How can a nanobody grip a surface where small nonpolar side chains sit beside charges of both signs? This site on a glyoxalase from Pseudomonadota combines an alanine-rich helix with a strand and loop bearing arginine, aspartate and glutamate. A binder has to cover the nonpolar patch while leaving the polar groups either partnered or open to water. All structures and outcomes here are computed, by predicting each complex and assessing its interface, and none is measured.

Target sequence: MFTHAFVGSNDIEKSRQFYDATMGVLGYQNVVPPEAGQLVYAGPTGTFIVGPPLNGEPATHANGGTLGFAAPDDATVAAWHAAGLAAGGRCDGEPGPRERAPNQSVGAYLRDPDGNKICAFHMRH

Starting nanobody: EVQLVESGGGVVQPGRSLRLSCAASGFTLSDYSLHWVRQAPGKGLEWIGNIYPDGTIYYNPSLKSLVTISRDDSTNTLYLQMNSLRAEDTAIYYCAKLGPKDEDDPGKGSELYWGKGTLVTVSS

In silico complex, binder last:
Amino acid sequence: MFTHAFVGSNDIEKSRQFYDATMGVLGYQNVVPPEAGQLVYAGPTGTFIVGPPLNGEPATHANGGTLGFAAPDDATVAAWHAAGLAAGGRCDGEPGPRERAPNQSVGAYLRDPDGNKICAFHMRH
Amino acid sequence: EVQLVESGGGVVQPGRSLRLSCAASGFTLSDYSLHWVRQAPGKGLEWIGNIYPDGTIYYNPSLKSLVTISRDDSTNTLYLQMNSLRAEDTAIYYCAKLGPKDEDDPGKGSELYWGKGTLVTVSS
Repeated sequence: MFTHAFVGSNDIEKSRQFYDATMGVLGYQNVVPPEAGQLVYAGPTGTFIVGPPLNGEPATHANGGTLGFAAPDDATVAAWHAAGLAAGGRCDGEPGPRERAPNQSVGAYLRDPDGNKICAFHMRH
Repeated sequence: EVQLVESGGGVVQPGRSLRLSCAASGFTLSDYSLHWVRQAPGKGLEWIGNIYPDGTIYYNPSLKSLVTISRDDSTNTLYLQMNSLRAEDTAIYYCAKLGPKDEDDPGKGSELYWGKGTLVTVSS
């Protein structure tokens, strides 16, 4: 469905600490060197990019915007959420079944260091 | 005042077991999710596992066979049992509680509130 997603960062080193931890739990590694000024996590179904906004203004999070990542099981959702908390993120929803998700699918929500809302879900069918 | 105080660290030989304690004051442990996290020398923070208010426990998959988390509500204390300790388990061990939302920035969410940590050294 998507080729890539991009979220803004005001401090790329804080973002690197956070996303190396959270994306690492999901099995993805940053594929660009530190001097690139961006983070790039490439996967088989798309690419996730973190960096400063192209217009040079401070990064902001979109109200109502959420990016979701697939997790293979409930334990990985919990590990993803806890790793983010340990790495400078904030909780915006602890792991649990979500009323708008099918079949007791479990999700958790984080805010990254710049306030971008992200989630991880184990989708049950 | 909310406090988390870890104890039970020290020097231990490889292959031995150790139980760490986290005594909580100023809040009821069973009302919050609680985490164990460690930091080895020169390394980043590594999440060990957590317990939710309903008693559900998750572990870091790489540590699952080596650790057990428990909570004693009557003493308001969280425990970490570690078995078959290895030199790479040398670290500062922290307990942490999910803190309240920041009322000065209500869109931010909640972050972990950390104890001071207890040092475990695994050495022959």

Numbering runs sequentially along each chain, not by an antibody scheme. At the start, the binder's His35, Trp47, Tyr58, Leu112 and Trp114 lie along the target helix, while its Ser33, Tyr52 and Leu98 gather around target Glu94. Binder residues 108 to 111, in CDR3, meet the target strand at Arg90 and Cys91.

What does E111D/L112A do to this design? It is predicted to destabilize the complex severely. Binder Glu111 forms a salt bridge with target Arg90, and binder Leu112 rests against target Leu85. Both changes shorten a side chain, so lost reach is a plausible cause, though the variant has no reliable pose to confirm it.

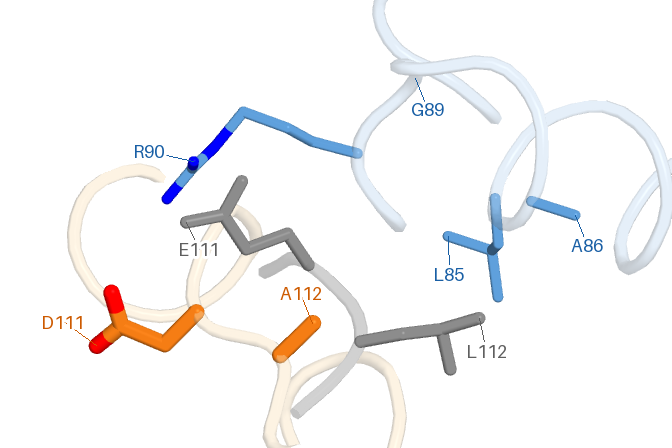
E111D/L112A is overlaid on the earlier pose, with old side chains gray, new ones orange, and target Leu85, Ala86 and Arg90 blue. The close-ups each come from a single predicted structure, whose polar contacts are dashed; the description keeps to bonds found in a majority of the models.

How does L98V/G107E compare with the start? Predicted binding is greatly reduced, and the binder's placement becomes uncertain. Binder Leu98 nestles among target Leu85, Cys91 and Glu94, a space that the shorter valine may fill poorly. The charge added at binder Gly107, which only grazes target Arg111, could also contribute.

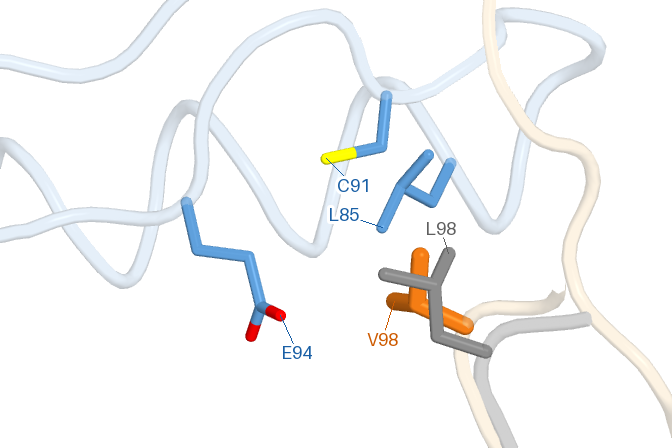
L98V is shown with target Leu85, Cys91 and Glu94.

What follows from Y52H/G109E? The modelled interaction gets much weaker, with no dependable pose. In CDR2, Tyr52 lies against target Glu94 and Pro95, while binder Gly109 hydrogen-bonds through its backbone to target Arg90. Glutamate might seem a natural partner for arginine, but it may restrict a backbone that relies on glycine's freedom.

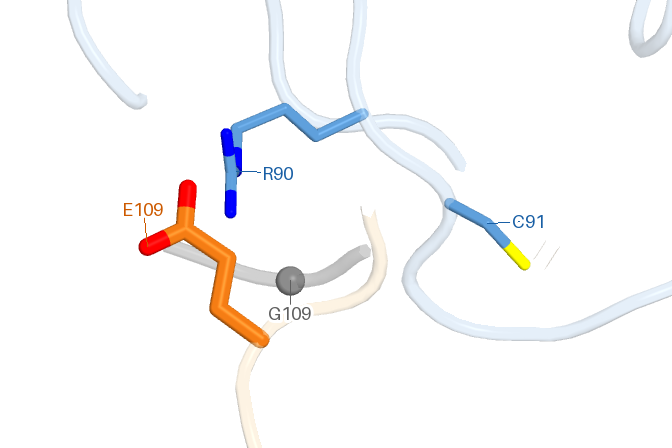
G109E is overlaid on the earlier pose beside target Arg90 and Cys91.

And if the changes are Y52D/G107N? They are predicted to be very damaging. Aspartate replaces the binder's aromatic ring with a negative charge near target Glu94, which suggests repulsion. Without a trustworthy structure, that effect cannot be separated from the new asparagine in CDR3.

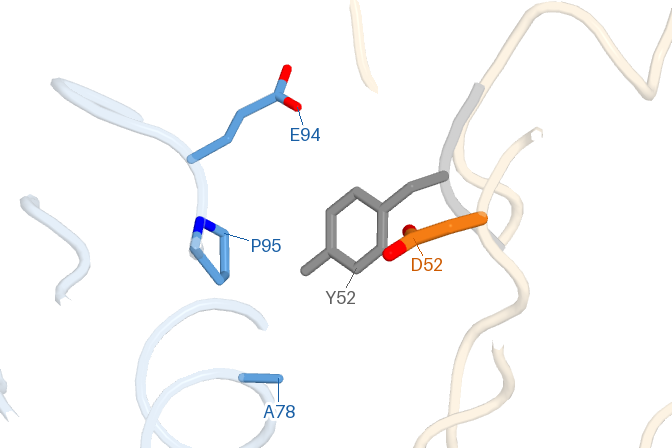
Y52D appears with target Ala78, Glu94 and Pro95.

How does L98I/K108D fare? Predicted binding falls sharply, and no clear arrangement emerges. Binder Lys108 touches the similarly charged target Arg90, so an acid there looks helpful on paper. Isoleucine, however, branches closer to the backbone than leucine and may fit badly between target Leu85 and Cys91. Either change could be responsible.

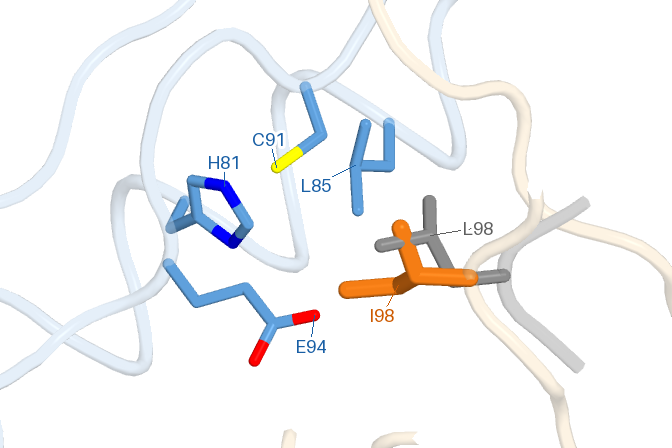
L98I is shown among target His81, Leu85, Cys91 and Glu94.

What is the effect of L98N/E111W? The pair is predicted to destabilize the complex greatly. Asparagine puts a polar amide where leucine meets target Leu85, and tryptophan cannot make the salt bridge to target Arg90. Poorer nonpolar packing is a reasonable inference, although the new contacts cannot be established.

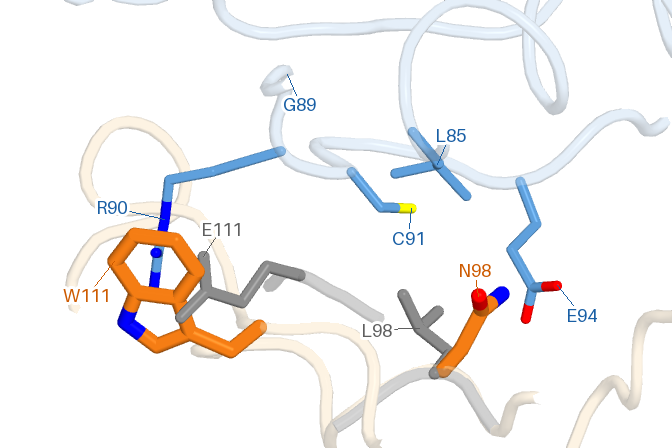
L98N/E111W is overlaid on the earlier pose near target Leu85, Arg90 and Glu94.

Does D102G/E111D help or hurt? It is predicted to be highly damaging and leaves the pose unresolved. Binder Asp102 only brushes target Arg90, whereas binder Glu111 pairs with it. Removing one acid and shortening the other may disturb how CDR3 sits against the strand.

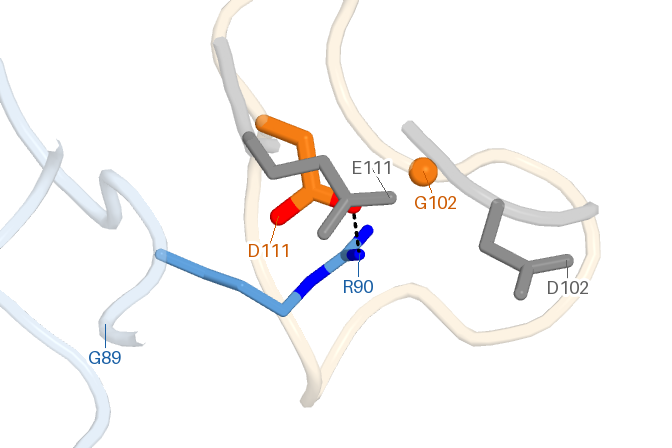
D102G/E111D is shown beside target Gly89 and Arg90.

What happens with S33N/G109W? The modelled interaction becomes far weaker. Ser33 in CDR1 hydrogen-bonds to target Glu94, and binder Gly109 to target Arg90. Larger residues may upset these close approaches, but the model cannot place the variant well enough to tell.

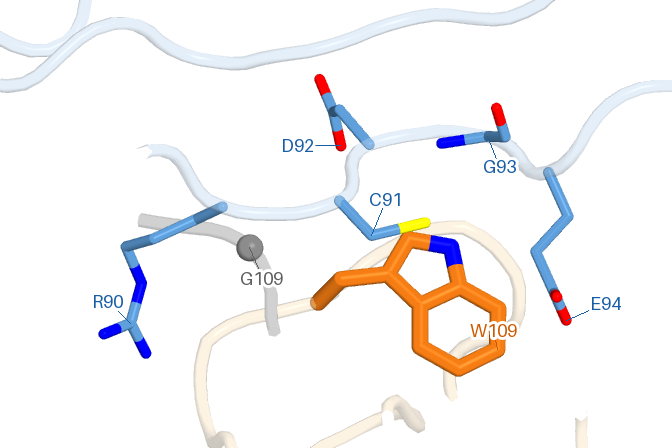
G109W is overlaid on the earlier pose along target Arg90 to Glu94.

Where does S33V/Y58F/L112I lead? Predicted binding is much reduced, with no settled pose. Valine lacks the hydroxyl that binder Ser33 offers target Glu94. Phenylalanine keeps the ring that lies on target Ala75 and Ala78, and isoleucine reshapes the side chain facing target Leu85. An unpartnered Glu94 may be costly, though this trial isolates none of the three changes.

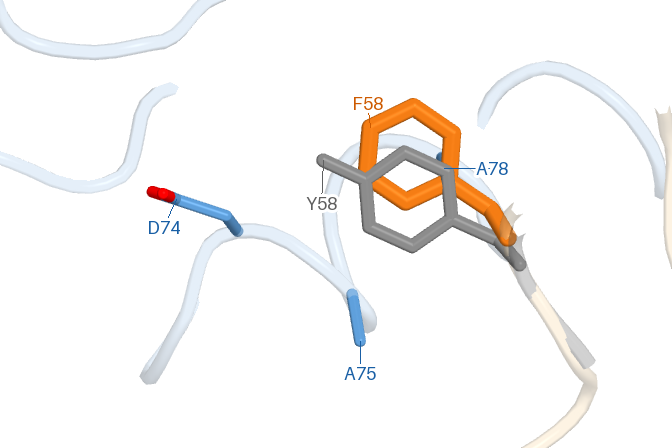
Y58F appears with target Asp74, Ala75 and Ala78.

What about Y52D/L98I/G107S? The combination is predicted to destabilize the complex strongly, and its geometry is uncertain. It again puts an acid near target Glu94 and an isoleucine near target Leu85, while serine replaces a flexible CDR3 glycine. The outcome fits the earlier suspicions about charge and shape without proving either.

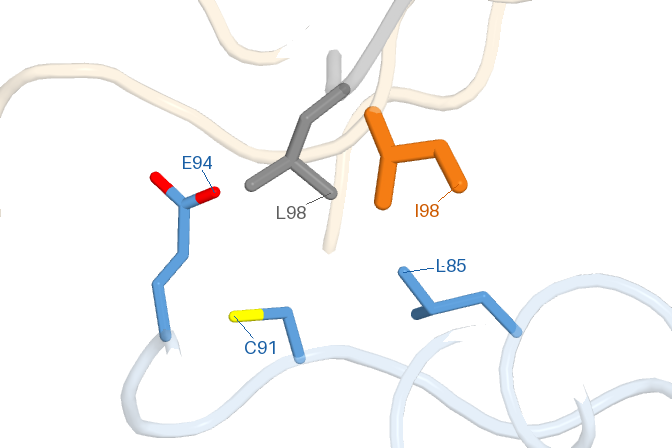
L98I is overlaid on the earlier pose with target Leu85, Cys91 and Glu94.

How does S110G/E111R fare? Predicted binding is improved, and this becomes the best design so far, with both changes carried forward. Binder Gly110 keeps the backbone-to-backbone hydrogen bond with target Cys91, which needs no side chain. Binder Arg111 still lies against target Arg90, but like charges now replace the salt bridge. Elsewhere, binder Lys101 gains a salt bridge to target Asp92. The loop may adjust so that this new pair outweighs the lost one, though neither change can take sole credit.

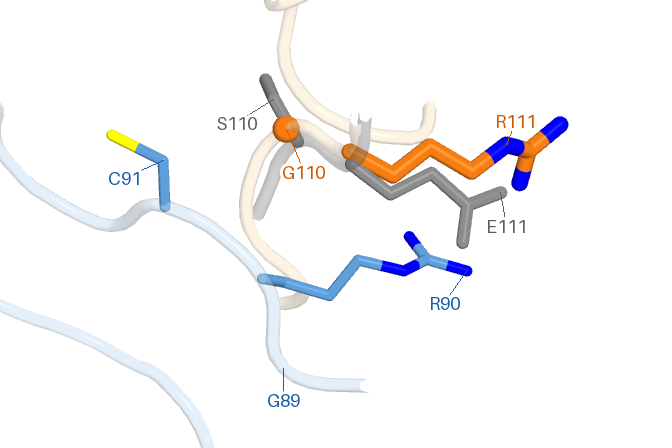
S110G/E111R is shown with target Gly89, Arg90 and Cys91.

What does Y52N/K108L do to this new design? The modelled interaction gets much weaker, and the binder can no longer be placed reliably. Before the change, binder Tyr52 contacts target Pro95, and binder Lys108 scarcely reaches target Arg90. These modest contacts do not explain so large a loss.

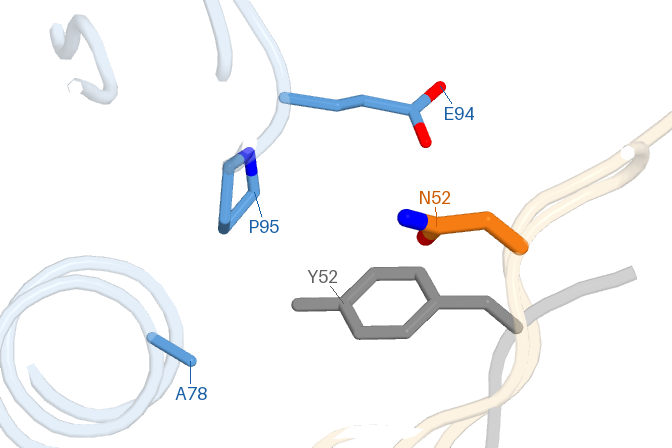
Y52N appears beside target Ala78, Glu94 and Pro95.

What comes of L34N/Y52A/G107D? It is predicted to stabilize the complex greatly, and all three changes join the best design so far. Where glycine only skims target Arg111, binder Asp107 presses against target His61 and hydrogen-bonds to it, a good role for a carboxylate. Binder Ala52 gives up the contact with target Pro95, which binder Tyr58 takes over, perhaps because the smaller neighbour leaves room. Position 34 in CDR1 has no consistent target contact before or after. The His61 bond is an appealing explanation, but the changes are tested only together.

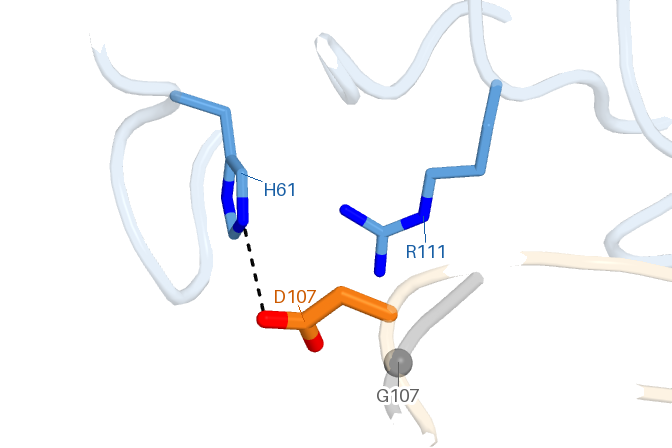
G107D is shown with target His61 and Arg111.

How does Y58K/R111I compare with the best design so far? It is predicted to be very damaging and yields no credible pose. Binder Tyr58 now spans target Asp74, Ala78 and Pro95, and a flexible lysine probably covers that patch less well than a ring. Isoleucine also replaces the long binder side chain that lies against target Arg90.

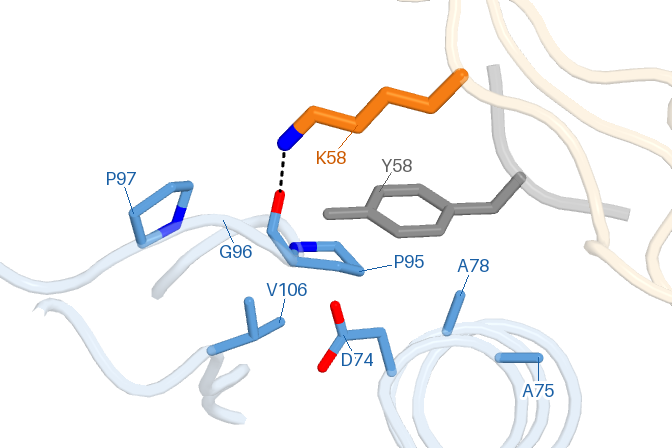
Y58K appears with target Asp74, Ala75, Ala78 and Pro95.

What results from G109Y/R111D? Predicted binding is greatly reduced. Locally, the contacts look attractive: binder Tyr109 keeps the backbone bond to target Arg90 and adds packing against the target's Arg90, Asp92 and Arg111, while binder Asp111 turns a like-charge contact with Arg90 into a salt bridge. Yet binder Asp107 loses both its hydrogen bond and its packing with target His61, suggesting that the local gains cost a more valuable contact.

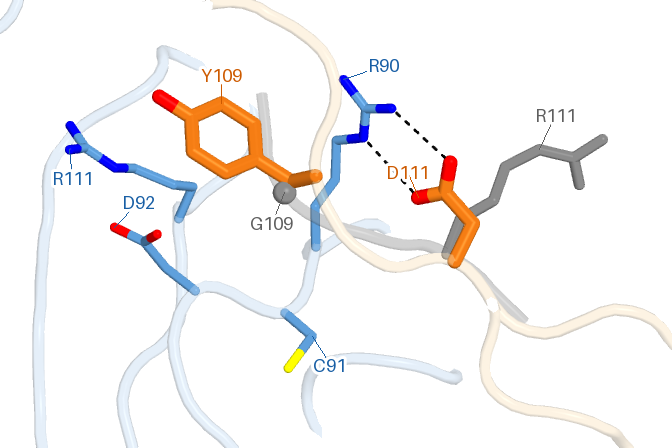
G109Y/R111D is shown with the target's Arg90, Cys91, Asp92 and Arg111.

And D107I/G109I/G110A? The modelled interaction is far weaker, with no well-defined pose. Isoleucine's side chain cannot reproduce the bond from binder Asp107 to target His61. Replacing both glycines may also hinder the backbone's approach to target Arg90 and Cys91.

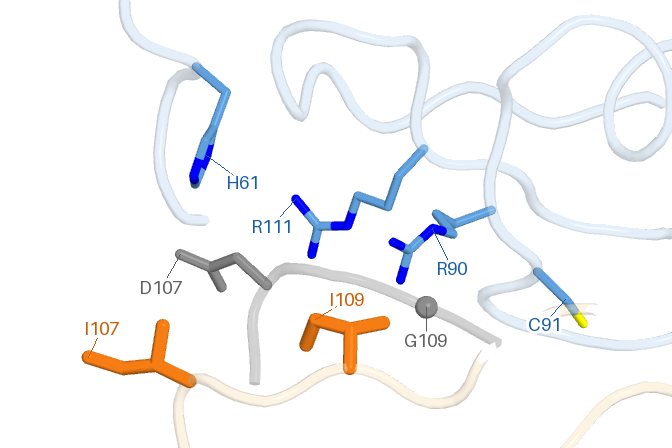
D107I/G109I is overlaid on the earlier pose near target His61, Arg90 and Cys91.

What if D107G/G110S/R111E restores the starting CDR3? This is predicted to destabilize the complex severely. Binder Glu111 regains its salt bridge with target Arg90, binder Lys108 leans on that arginine again, and binder Ser110 keeps the bond to target Cys91. Binder Gly107 makes a backbone bond to target Arg111, but the His61 contact disappears, as does the bond from binder Gly109 to target Arg90. With L34N/Y52A held constant, the three acquired CDR3 changes evidently matter as a group.

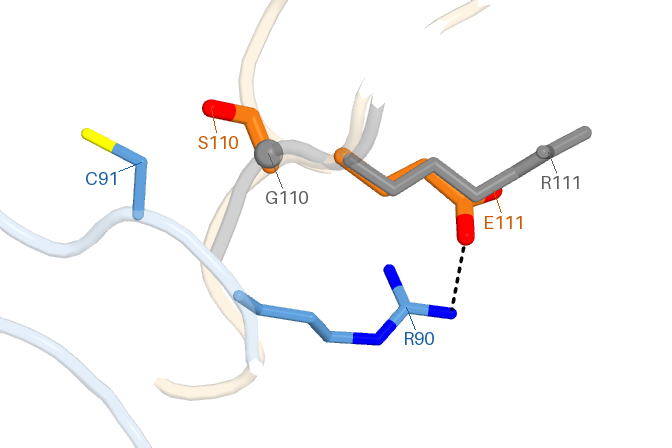
G110S/R111E appears beside target Arg90 and Cys91.

What is the effect of G110Y/L112N? It is predicted to be highly damaging, and the binding geometry is left in doubt. Tyrosine may crowd the backbone pairing with target Cys91, and polar asparagine is probably a poor substitute for leucine against target Leu85.

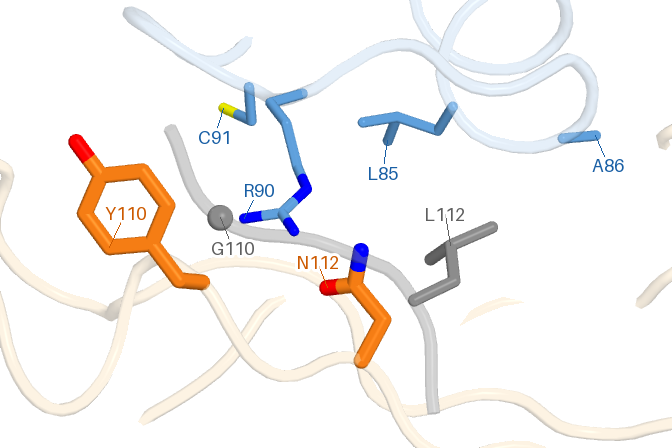
G110Y/L112N is overlaid on the earlier pose with target Leu85, Ala86, Arg90 and Cys91.

The best design overall carries L34N/Y52A/G107D/S110G/E111R. Its interface is confidently modelled, and its predicted binding is greatly improved over the start.

Final nanobody: EVQLVESGGGVVQPGRSLRLSCAASGFTLSDYSNHWVRQAPGKGLEWIGNIAPDGTIYYNPSLKSLVTISRDDSTNTLYLQMNSLRAEDTAIYYCAKLGPKDEDDPDKGGRLYWGKGTLVTVSS

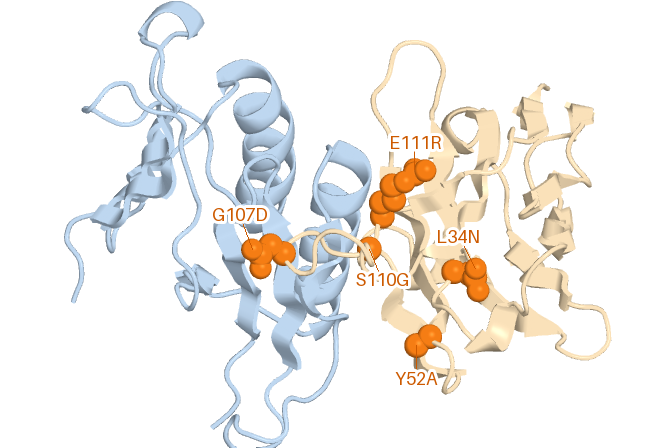
The whole complex is shown with the target pale blue, the binder pale orange, and side chains that differ from the start as orange spheres.

Against the target helix, the predictions favor broad nonpolar coverage: binder Trp47 over Ala78, Ala79 and Ala82, binder Pro61 at Ala75, binder Trp114 at Ala86, and the ring of binder Tyr58 reaching across to target Pro95. They favor leucine at binder positions 98 and 112, both against target Leu85. Every trial that replaces either does far worse, although always alongside other changes.

Around the polar edge, they favor binder Ser33 for target Glu94, binder Lys101 for target Asp92, and binder Asp107 for target His61. Glycines at binder positions 109 and 110 supply backbone bonds to target Arg90 and Cys91, arginine is accepted at binder position 111, and alanine can suffice at 52. The predictions argue against bulk at those glycines, polar residues in place of the leucines, and a salt bridge to target Arg90 that comes at the expense of the His61 contact.